# Nanobody substitutions at the interface with FliT

The target is the flagellar protein FliT from Cyanophyceae.

Target sequence: MAKLTDETLTLIFQLLRQLAEGIEDASATEWLLFERYGETERTITELDELQSARERQRISYSRLNSILLTVLEAQPVASNAMLDLLAQAIEQASANLAGSNASIREIKEVWNLSS

Starting nanobody, numbered sequentially: QVQLQESGGGLVQAGGSLKLSCTASGLNLGTYILGWFRQIARKKREFVASIIWAVGRTNYLDSVKGRFIISRDDAKNTLYLQMNSLKPEDTAVYYCAAVEVSGGPYRERNYDYWGQGTQVTVSS

Here is the predicted structure of the unmutated complex.
């Protein structure tokens, strides 16, 4: 087995799923904030942050998935350099997911958008 | 039941070394980030080092980079912190902590599980 352990694959797919959920959550929260309160001086910063949270997660998803596929295609084994890029992408995805979820959660709380 | 248990703290002269251990039970560590935090003199706990368990990716506080080495033993579910070239300003209570990867490696408030802490005292 020259490539990924089951443990690492599980981790990656968990991150990809969570990023997808975060993209949807950011998009839904943006729509709901705009629908209820519009784009105003009070809401424009939050709407911009929700767009940023969506984009950061989208970029992380695309990069992590692309590197995963490259590692899976590498034969007979993925190089140490490829595996290092994958570990870096995992770390960036983890950090971006945490930051985006915190932003979305805070906006939902301030504006009573949870439900 | 999740438990994190630290050991290896103590008193050491400046320039000396200590190795901290943290044994984890009740978690499947493969989707976790494990880290070390420290609390200096009633301040908020500050990030020291972390490792993404499955892939071994590490991160360090800048002031400890090159002196501290985080590592893991997967077979023993044990996290380590090798602390070298210790300085009096490294004196703190050191905590082992764990978070699912969705929490990210750096933010103290995202870590869900914490050990009891172990005292490290560096004398001049």

All structures and binding effects described here are computed predictions, not experimental measurements.

## CDR2 and CDR3 along the target helices

The binder with R57Y+S102T is predicted to bind less avidly than the starting design. Originally, Arg57 in CDR2 lies against target Ala87, Gln88 and Glu91, forming a salt bridge with the glutamate. Ser102 in CDR3 meets target Leu97 and makes a backbone hydrogen bond with Ala98. Tyrosine cannot keep the salt bridge, but the mutant has no reliable pose from which to assign a cause. The start remains the working design.

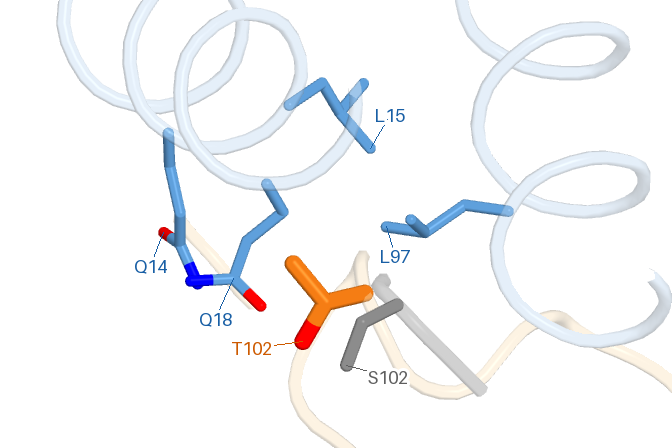
S102T with target Gln14, Leu15, Gln18 and Leu97; close-ups show the old side chain in gray, the new in orange and target residues in blue. The close-ups each come from a single predicted structure, whose polar contacts are dashed; the description keeps to bonds found in a majority of the models.

The predicted affinity conferred by P105L+N110Y falls far below that of the working design. In CDR3, Pro105 rests on target Ala95, while Asn110 only grazes Ala98. The mutant cannot be placed with confidence. Losing proline's backbone constraint may loosen the loop, although the bulkier residue at 110 could also be responsible.

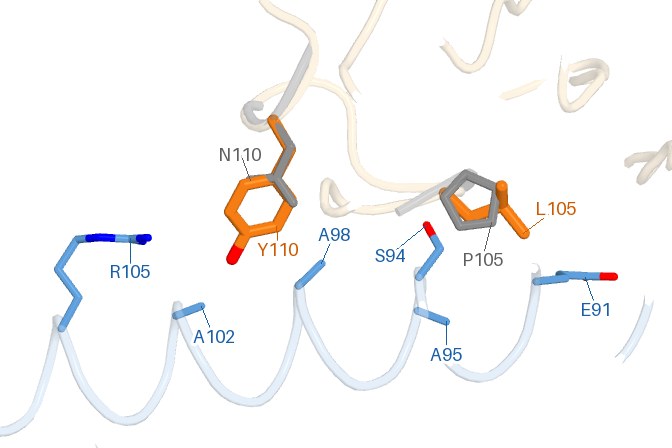
P105L+N110Y laid onto the earlier pose, with target Glu91, Ser94, Ala95, Ala98, Ala102 and Arg105.

Introducing N28G+R107Y raises the predicted affinity. Neither position 28 in CDR1 nor position 107 in CDR3 touches the target consistently, before or after, but binder Thr31 gains contact with target Leu11. An indirect effect on loop shape or charge is plausible, and the two contributions cannot be separated. Both substitutions enter the working design.

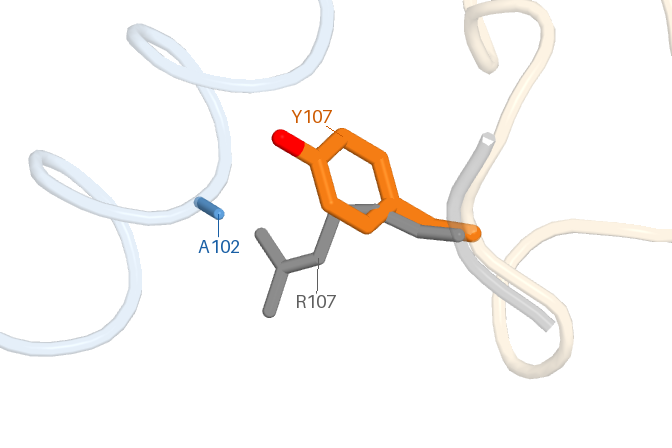
R107Y with target Ala102.

The binder with I52Y is expected to bind less avidly than the working design. Ile52 in CDR2 sits against target Ile90 and Glu91. Tyrosine keeps Glu91 and hydrogen-bonds to Ser94 but gives up Ile90. Binder Pro105 also loses target Ala95, and binder Tyr106 loses its hydrogen bond to Glu91. The larger ring seems to disturb the neighboring CDR3 at a cost that the new bond does not repay.

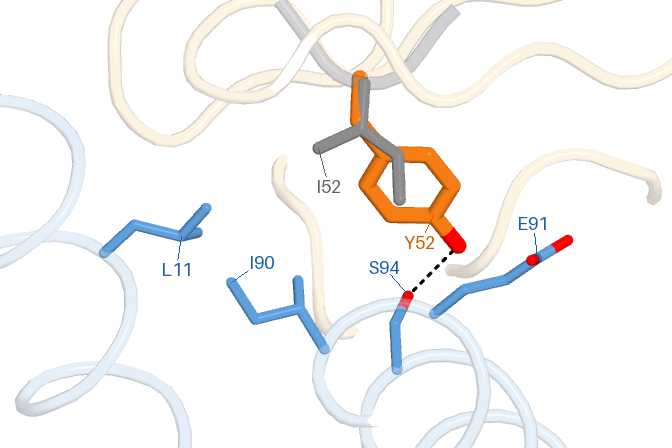
I52Y with target Leu11, Ile90, Glu91 and Ser94.

The modelled affinity conferred by Y32S+S102V trails that of the working design by a wide margin. Tyr32 in CDR1 has no persistent target contact, whereas Ser102 lies against target Leu97. No dependable pose emerges. The aromatic ring may support the binder's own loops, or the hydroxyl at 102 may matter, but this pair cannot distinguish the two.

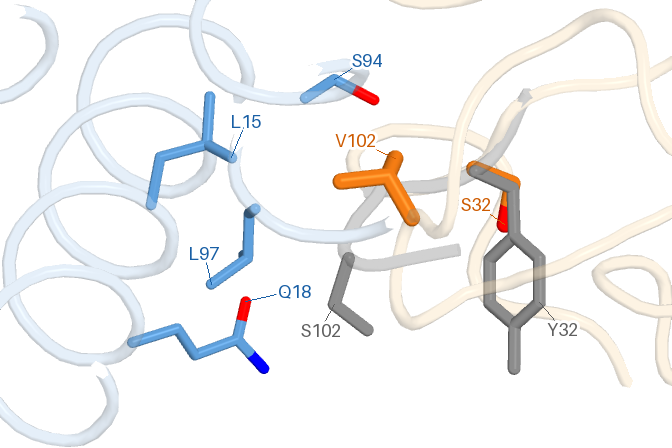
Y32S+S102V laid onto the earlier pose, with target Leu15, Gln18, Ser94 and Leu97.

Introducing E100T+P105T sharply lowers the predicted affinity. In the working design, CDR3 Glu100 hydrogen-bonds to target Gln14 and Pro105 covers target Ala95. The mutant's placement is uncertain. Threonine has neither the reach of glutamate nor the rigidity of proline, and either loss could contribute.

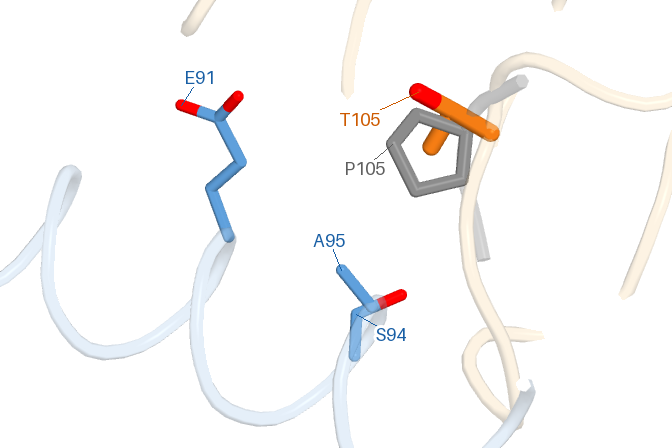
P105T laid onto the earlier pose, with target Glu91, Ser94 and Ala95.

The binder with I52L+G104S is predicted to bind far less avidly than the working design. Leucine changes the branching of the side chain that meets target Ile90 and Glu91. Serine adds a side chain where CDR3 Gly104 skims target Ser94, Ala95 and Ala98. Either might spoil a close fit, though the complex is too poorly defined to show how.

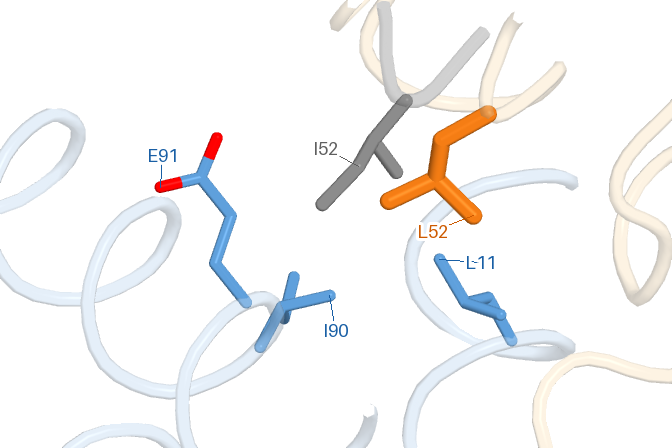
I52L with target Leu11, Ile90 and Glu91.

The computed affinity conferred by E100S+G104S is far below that of the working design, again without a trustworthy pose. Serine at 100 is probably too short to keep the hydrogen bond to target Gln14. The recurrence of G104S also suggests that the loop needs glycine where it passes target Ser94 and Ala98, although neither mutant tests this alone.

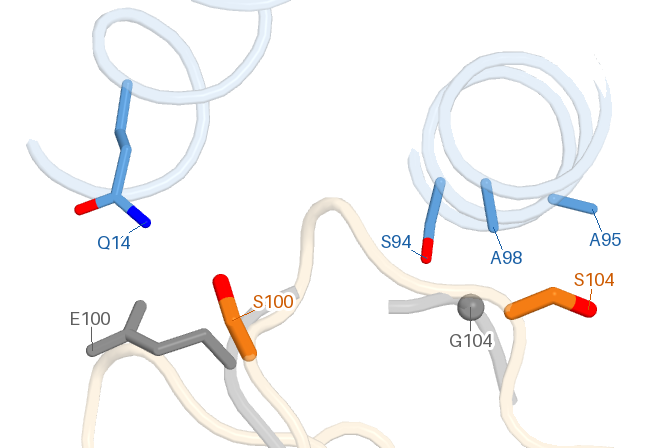
E100S+G104S laid onto the earlier pose, with target Gln14, Ser94, Ala95 and Ala98.

Introducing R57Y+S102T, now on top of N28G+R107Y, raises the predicted affinity. Tyr57 forgoes the salt bridge but still covers target Ala87, Gln88 and Glu91. Thr102, with its extra methyl group, keeps target Leu97 and adds Gln14 and Gln18. Binder Thr31 gains target Thr10, and binder Tyr107 reaches Gly99.

Meanwhile, binder Val55 leaves target Thr8 and binder Glu100 loses its hydrogen bond to Gln14. Framework Asp74 is no longer close to the like-charged target Glu7. Broader packing and reduced repulsion may outweigh the lost polar bonds. Both substitutions are carried forward, and their opposite effect in the starting design suggests that they depend on the surrounding loops.

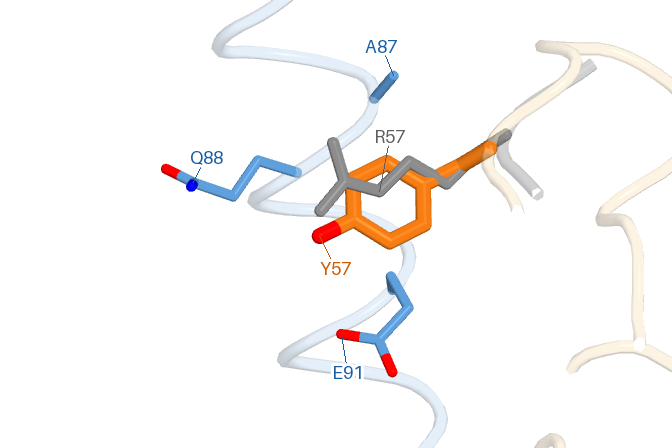
R57Y with target Ala87, Gln88 and Glu91.

## CDR3 and the neighboring CDR2 residues

The binder with R109E is predicted to bind more avidly than the working design. Neither arginine nor glutamate at this CDR3 position makes lasting contact with the target, and binder Tyr106 loses its hydrogen bond to target Glu91. The contacts therefore do not explain the gain, which may arise from the charge reversal acting within the loop. R109E joins the working design.

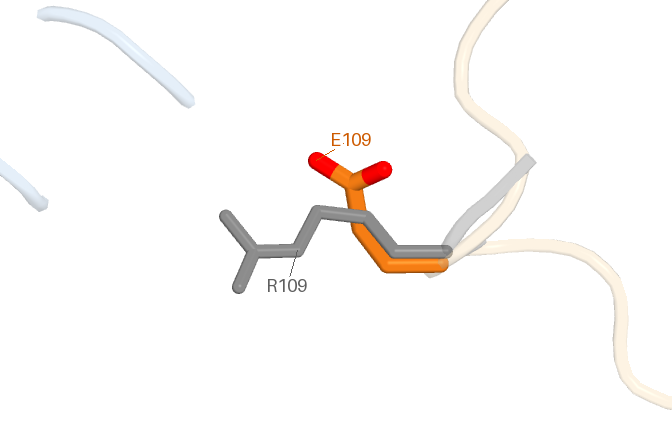
R109E, with no target residue close enough to be drawn.

The predicted affinity conferred by G104Q falls far short of that of the working design. Gly104 brushes target Ser94 and Ala98, whereas the glutamine mutant has no well-defined placement. This single substitution agrees with both G104S mutants. The site probably lacks room for a side chain or requires a backbone conformation that favors glycine.

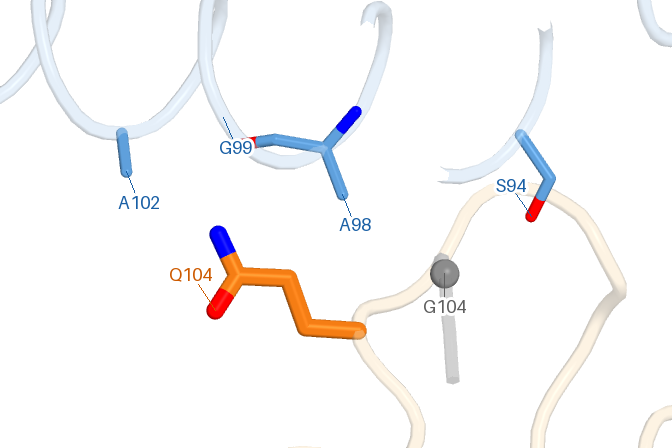
G104Q with target Ser94, Ala98, Gly99 and Ala102.

Introducing V55I+G103S greatly lowers the modelled affinity. In CDR2, Ile55 keeps valine's contacts with target Ala87 and Ile90 and adds Thr8. In CDR3, Ser103 only grazes target Ala98, as glycine does. However, binder Ile52 loses target Ile90 and binder Pro105 loses Ala95. Added bulk at either site may lift these neighbors off the helix.

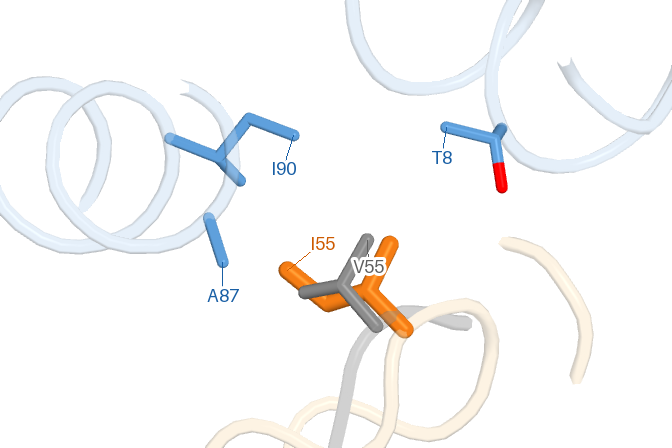
V55I with target Thr8, Ala87 and Ile90.

The binder with Y57D is expected to bind much less avidly than the working design, and its position on the target becomes uncertain. Tyr57 spreads over target Ala87, Gln88 and Glu91. Aspartate offers much less surface and would bring a negative charge close to Glu91, which probably explains why it fares poorly where arginine and tyrosine can be accommodated.

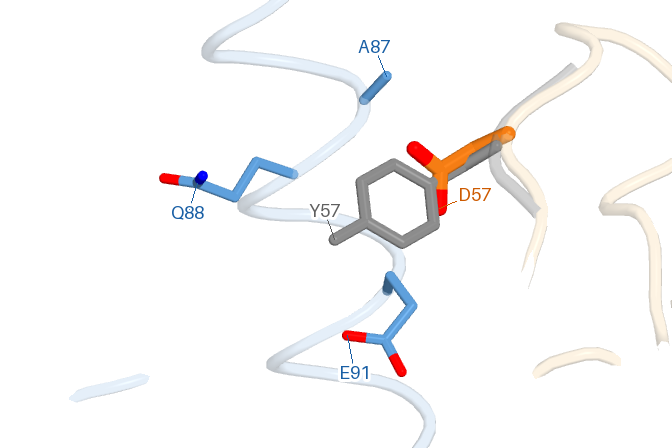
Y57D laid onto the earlier pose, with target Ala87, Gln88 and Glu91.

The computed affinity conferred by T102V+Y107R lies far below that of the working design. Val102 preserves threonine's contacts with target Gln14, Leu15, Gln18 and Leu97. Tyr107 by now covers target Ala98 and Gly99, but arginine keeps only Ala98. Binder Thr31 loses target Gln14, while binder Tyr106 gains Ala95 and a hydrogen bond to Glu91. These modest changes do not readily explain so large a drop. The hydroxyl at 102 may suit the nearby glutamines, but its role is not isolated.

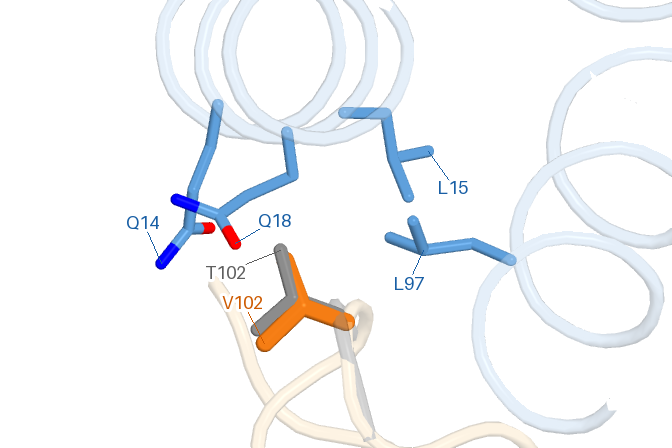
T102V with target Gln14, Leu15, Gln18 and Leu97.

## The CDR loops across both helical stretches

Introducing G30D+Y107R steeply lowers the predicted affinity and leaves the pose unresolved. Gly30 in CDR1 lightly touches target Glu7 and Leu11, so aspartate would bring a charge near both another acid and a hydrophobic side chain. Arginine also removes the ring lying on target Ala98 and Gly99. Either substitution could contribute.

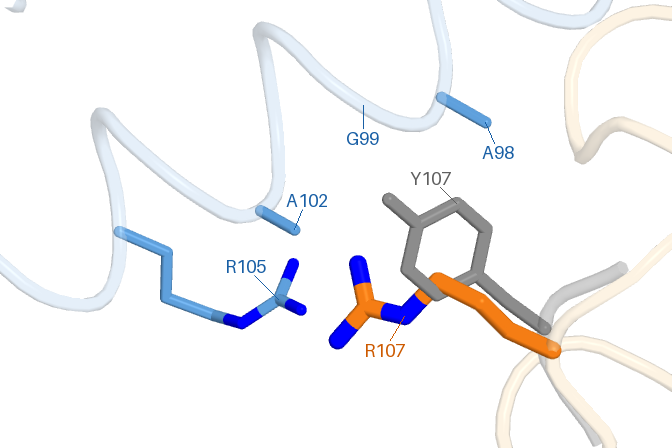
Y107R laid onto the earlier pose, with target Ala98, Gly99, Ala102 and Arg105.

The binder with E100S+T102M is predicted to bind less avidly than the working design. Ser100 loses the slight contact that glutamate still makes with target Gln14. Met102 retains target Gln18 and Leu97 but loses Gln14 and Leu15, suggesting that a long, flexible chain fits this site less well than compact threonine. Binder Tyr106 regains its hydrogen bond to target Glu91, evidently without compensating.

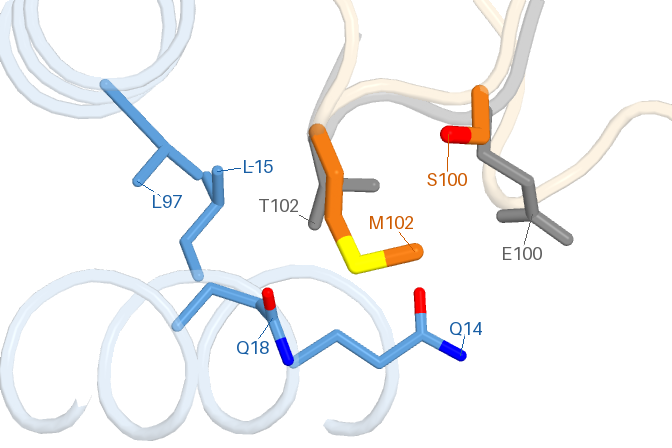
E100S+T102M with target Gln14, Leu15, Gln18 and Leu97.

The modelled affinity conferred by A54V+Y107R roughly equals that of the working design. Ala54 in CDR2 just reaches target Thr8 and Leu11, whereas valine settles against Glu7 and Thr8. Arg107 again keeps target Ala98 and loses Gly99. Binder Pro105 gains target Ser94, and binder Tyr106 gains Ala95 and the Glu91 hydrogen bond. Valine may offset a cost of arginine, or Y107R may itself be mild, with its partners driving the earlier declines. The working design is unchanged.

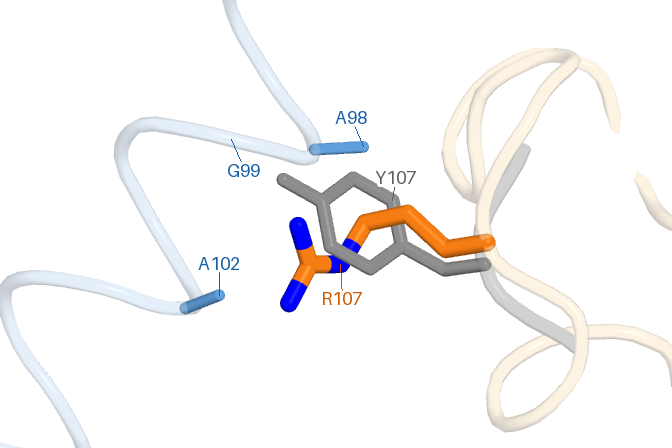
Y107R with target Ala98, Gly99 and Ala102.

Introducing G103A lowers the predicted affinity. Like glycine, alanine makes only glancing contact with target Ala98, but binder Pro105 loses target Ala95, as it does in the G103S mutant. Even a methyl group here appears to shift CDR3 away from its preferred fit, so Gly103 is retained.

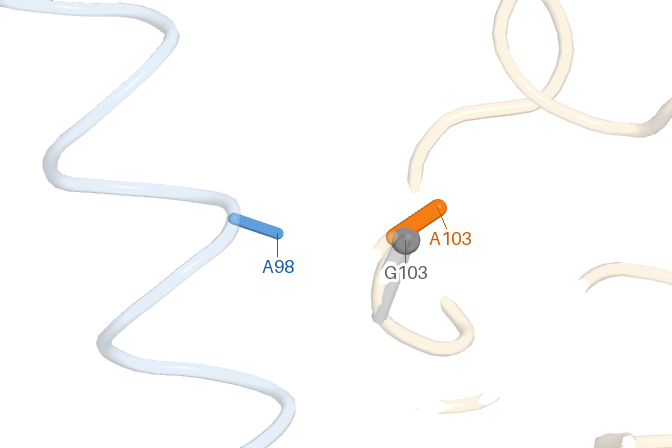
G103A with target Ala98.

## The interface as a whole

The best design carries N28G+R57Y+S102T+R107Y+R109E. It is predicted to bind far more avidly than the starting nanobody, and its interface is modelled with confidence.

Final sequence: QVQLQESGGGLVQAGGSLKLSCTASGLGLGTYILGWFRQIARKKREFVASIIWAVGYTNYLDSVKGRFIISRDDAKNTLYLQMNSLKPEDTAVYYCAAVEVTGGPYYEENYDYWGQGTQVTVSS

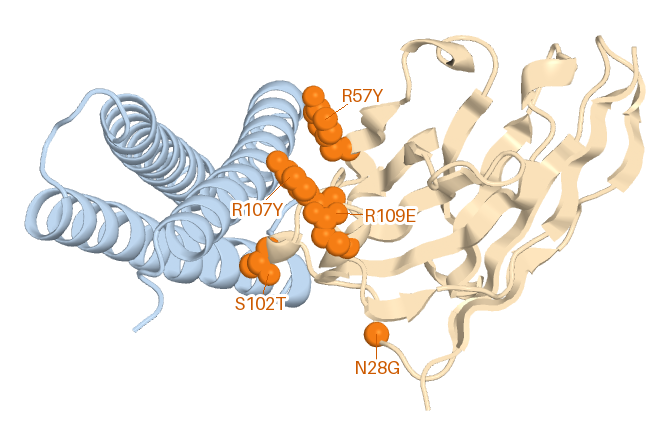
The whole final complex, with the target in pale blue, the binder in pale orange and side chains that differ from the start as orange spheres.

The predictions favor close packing across two helical stretches of FliT. On the N-terminal stretch, binder Thr31 meets target Thr10, Leu11 and Gln14. Binder Val101 covers Leu11 and Leu15, and its backbone hydrogen-bonds to Ser94 on the other stretch. Position 102 also spans the two, and favors compact, hydroxyl-bearing threonine between target Gln14, Leu15, Gln18 and Leu97.

Around target Ala87 to Glu91, the predictions favor medium-sized aliphatic side chains at binder positions 52 and 55, a broad one such as tyrosine at 57, and Asn59 as a hydrogen-bond partner for Glu91. In CDR3, they favor glycine at 103 and 104 and proline at 105, against target Ala95. Tyr107 covers target Ala98 and Gly99, though its individual benefit is uncertain. Glu109 is favored despite making no consistent contact.

The changes to avoid are side chains at 103 or 104, a bulky ring at 52, and an acid at 57 or possibly 30, near the target's glutamates. An added hydrogen bond does not reliably improve predicted binding, and a combination that is unfavorable in one background can be favorable in another.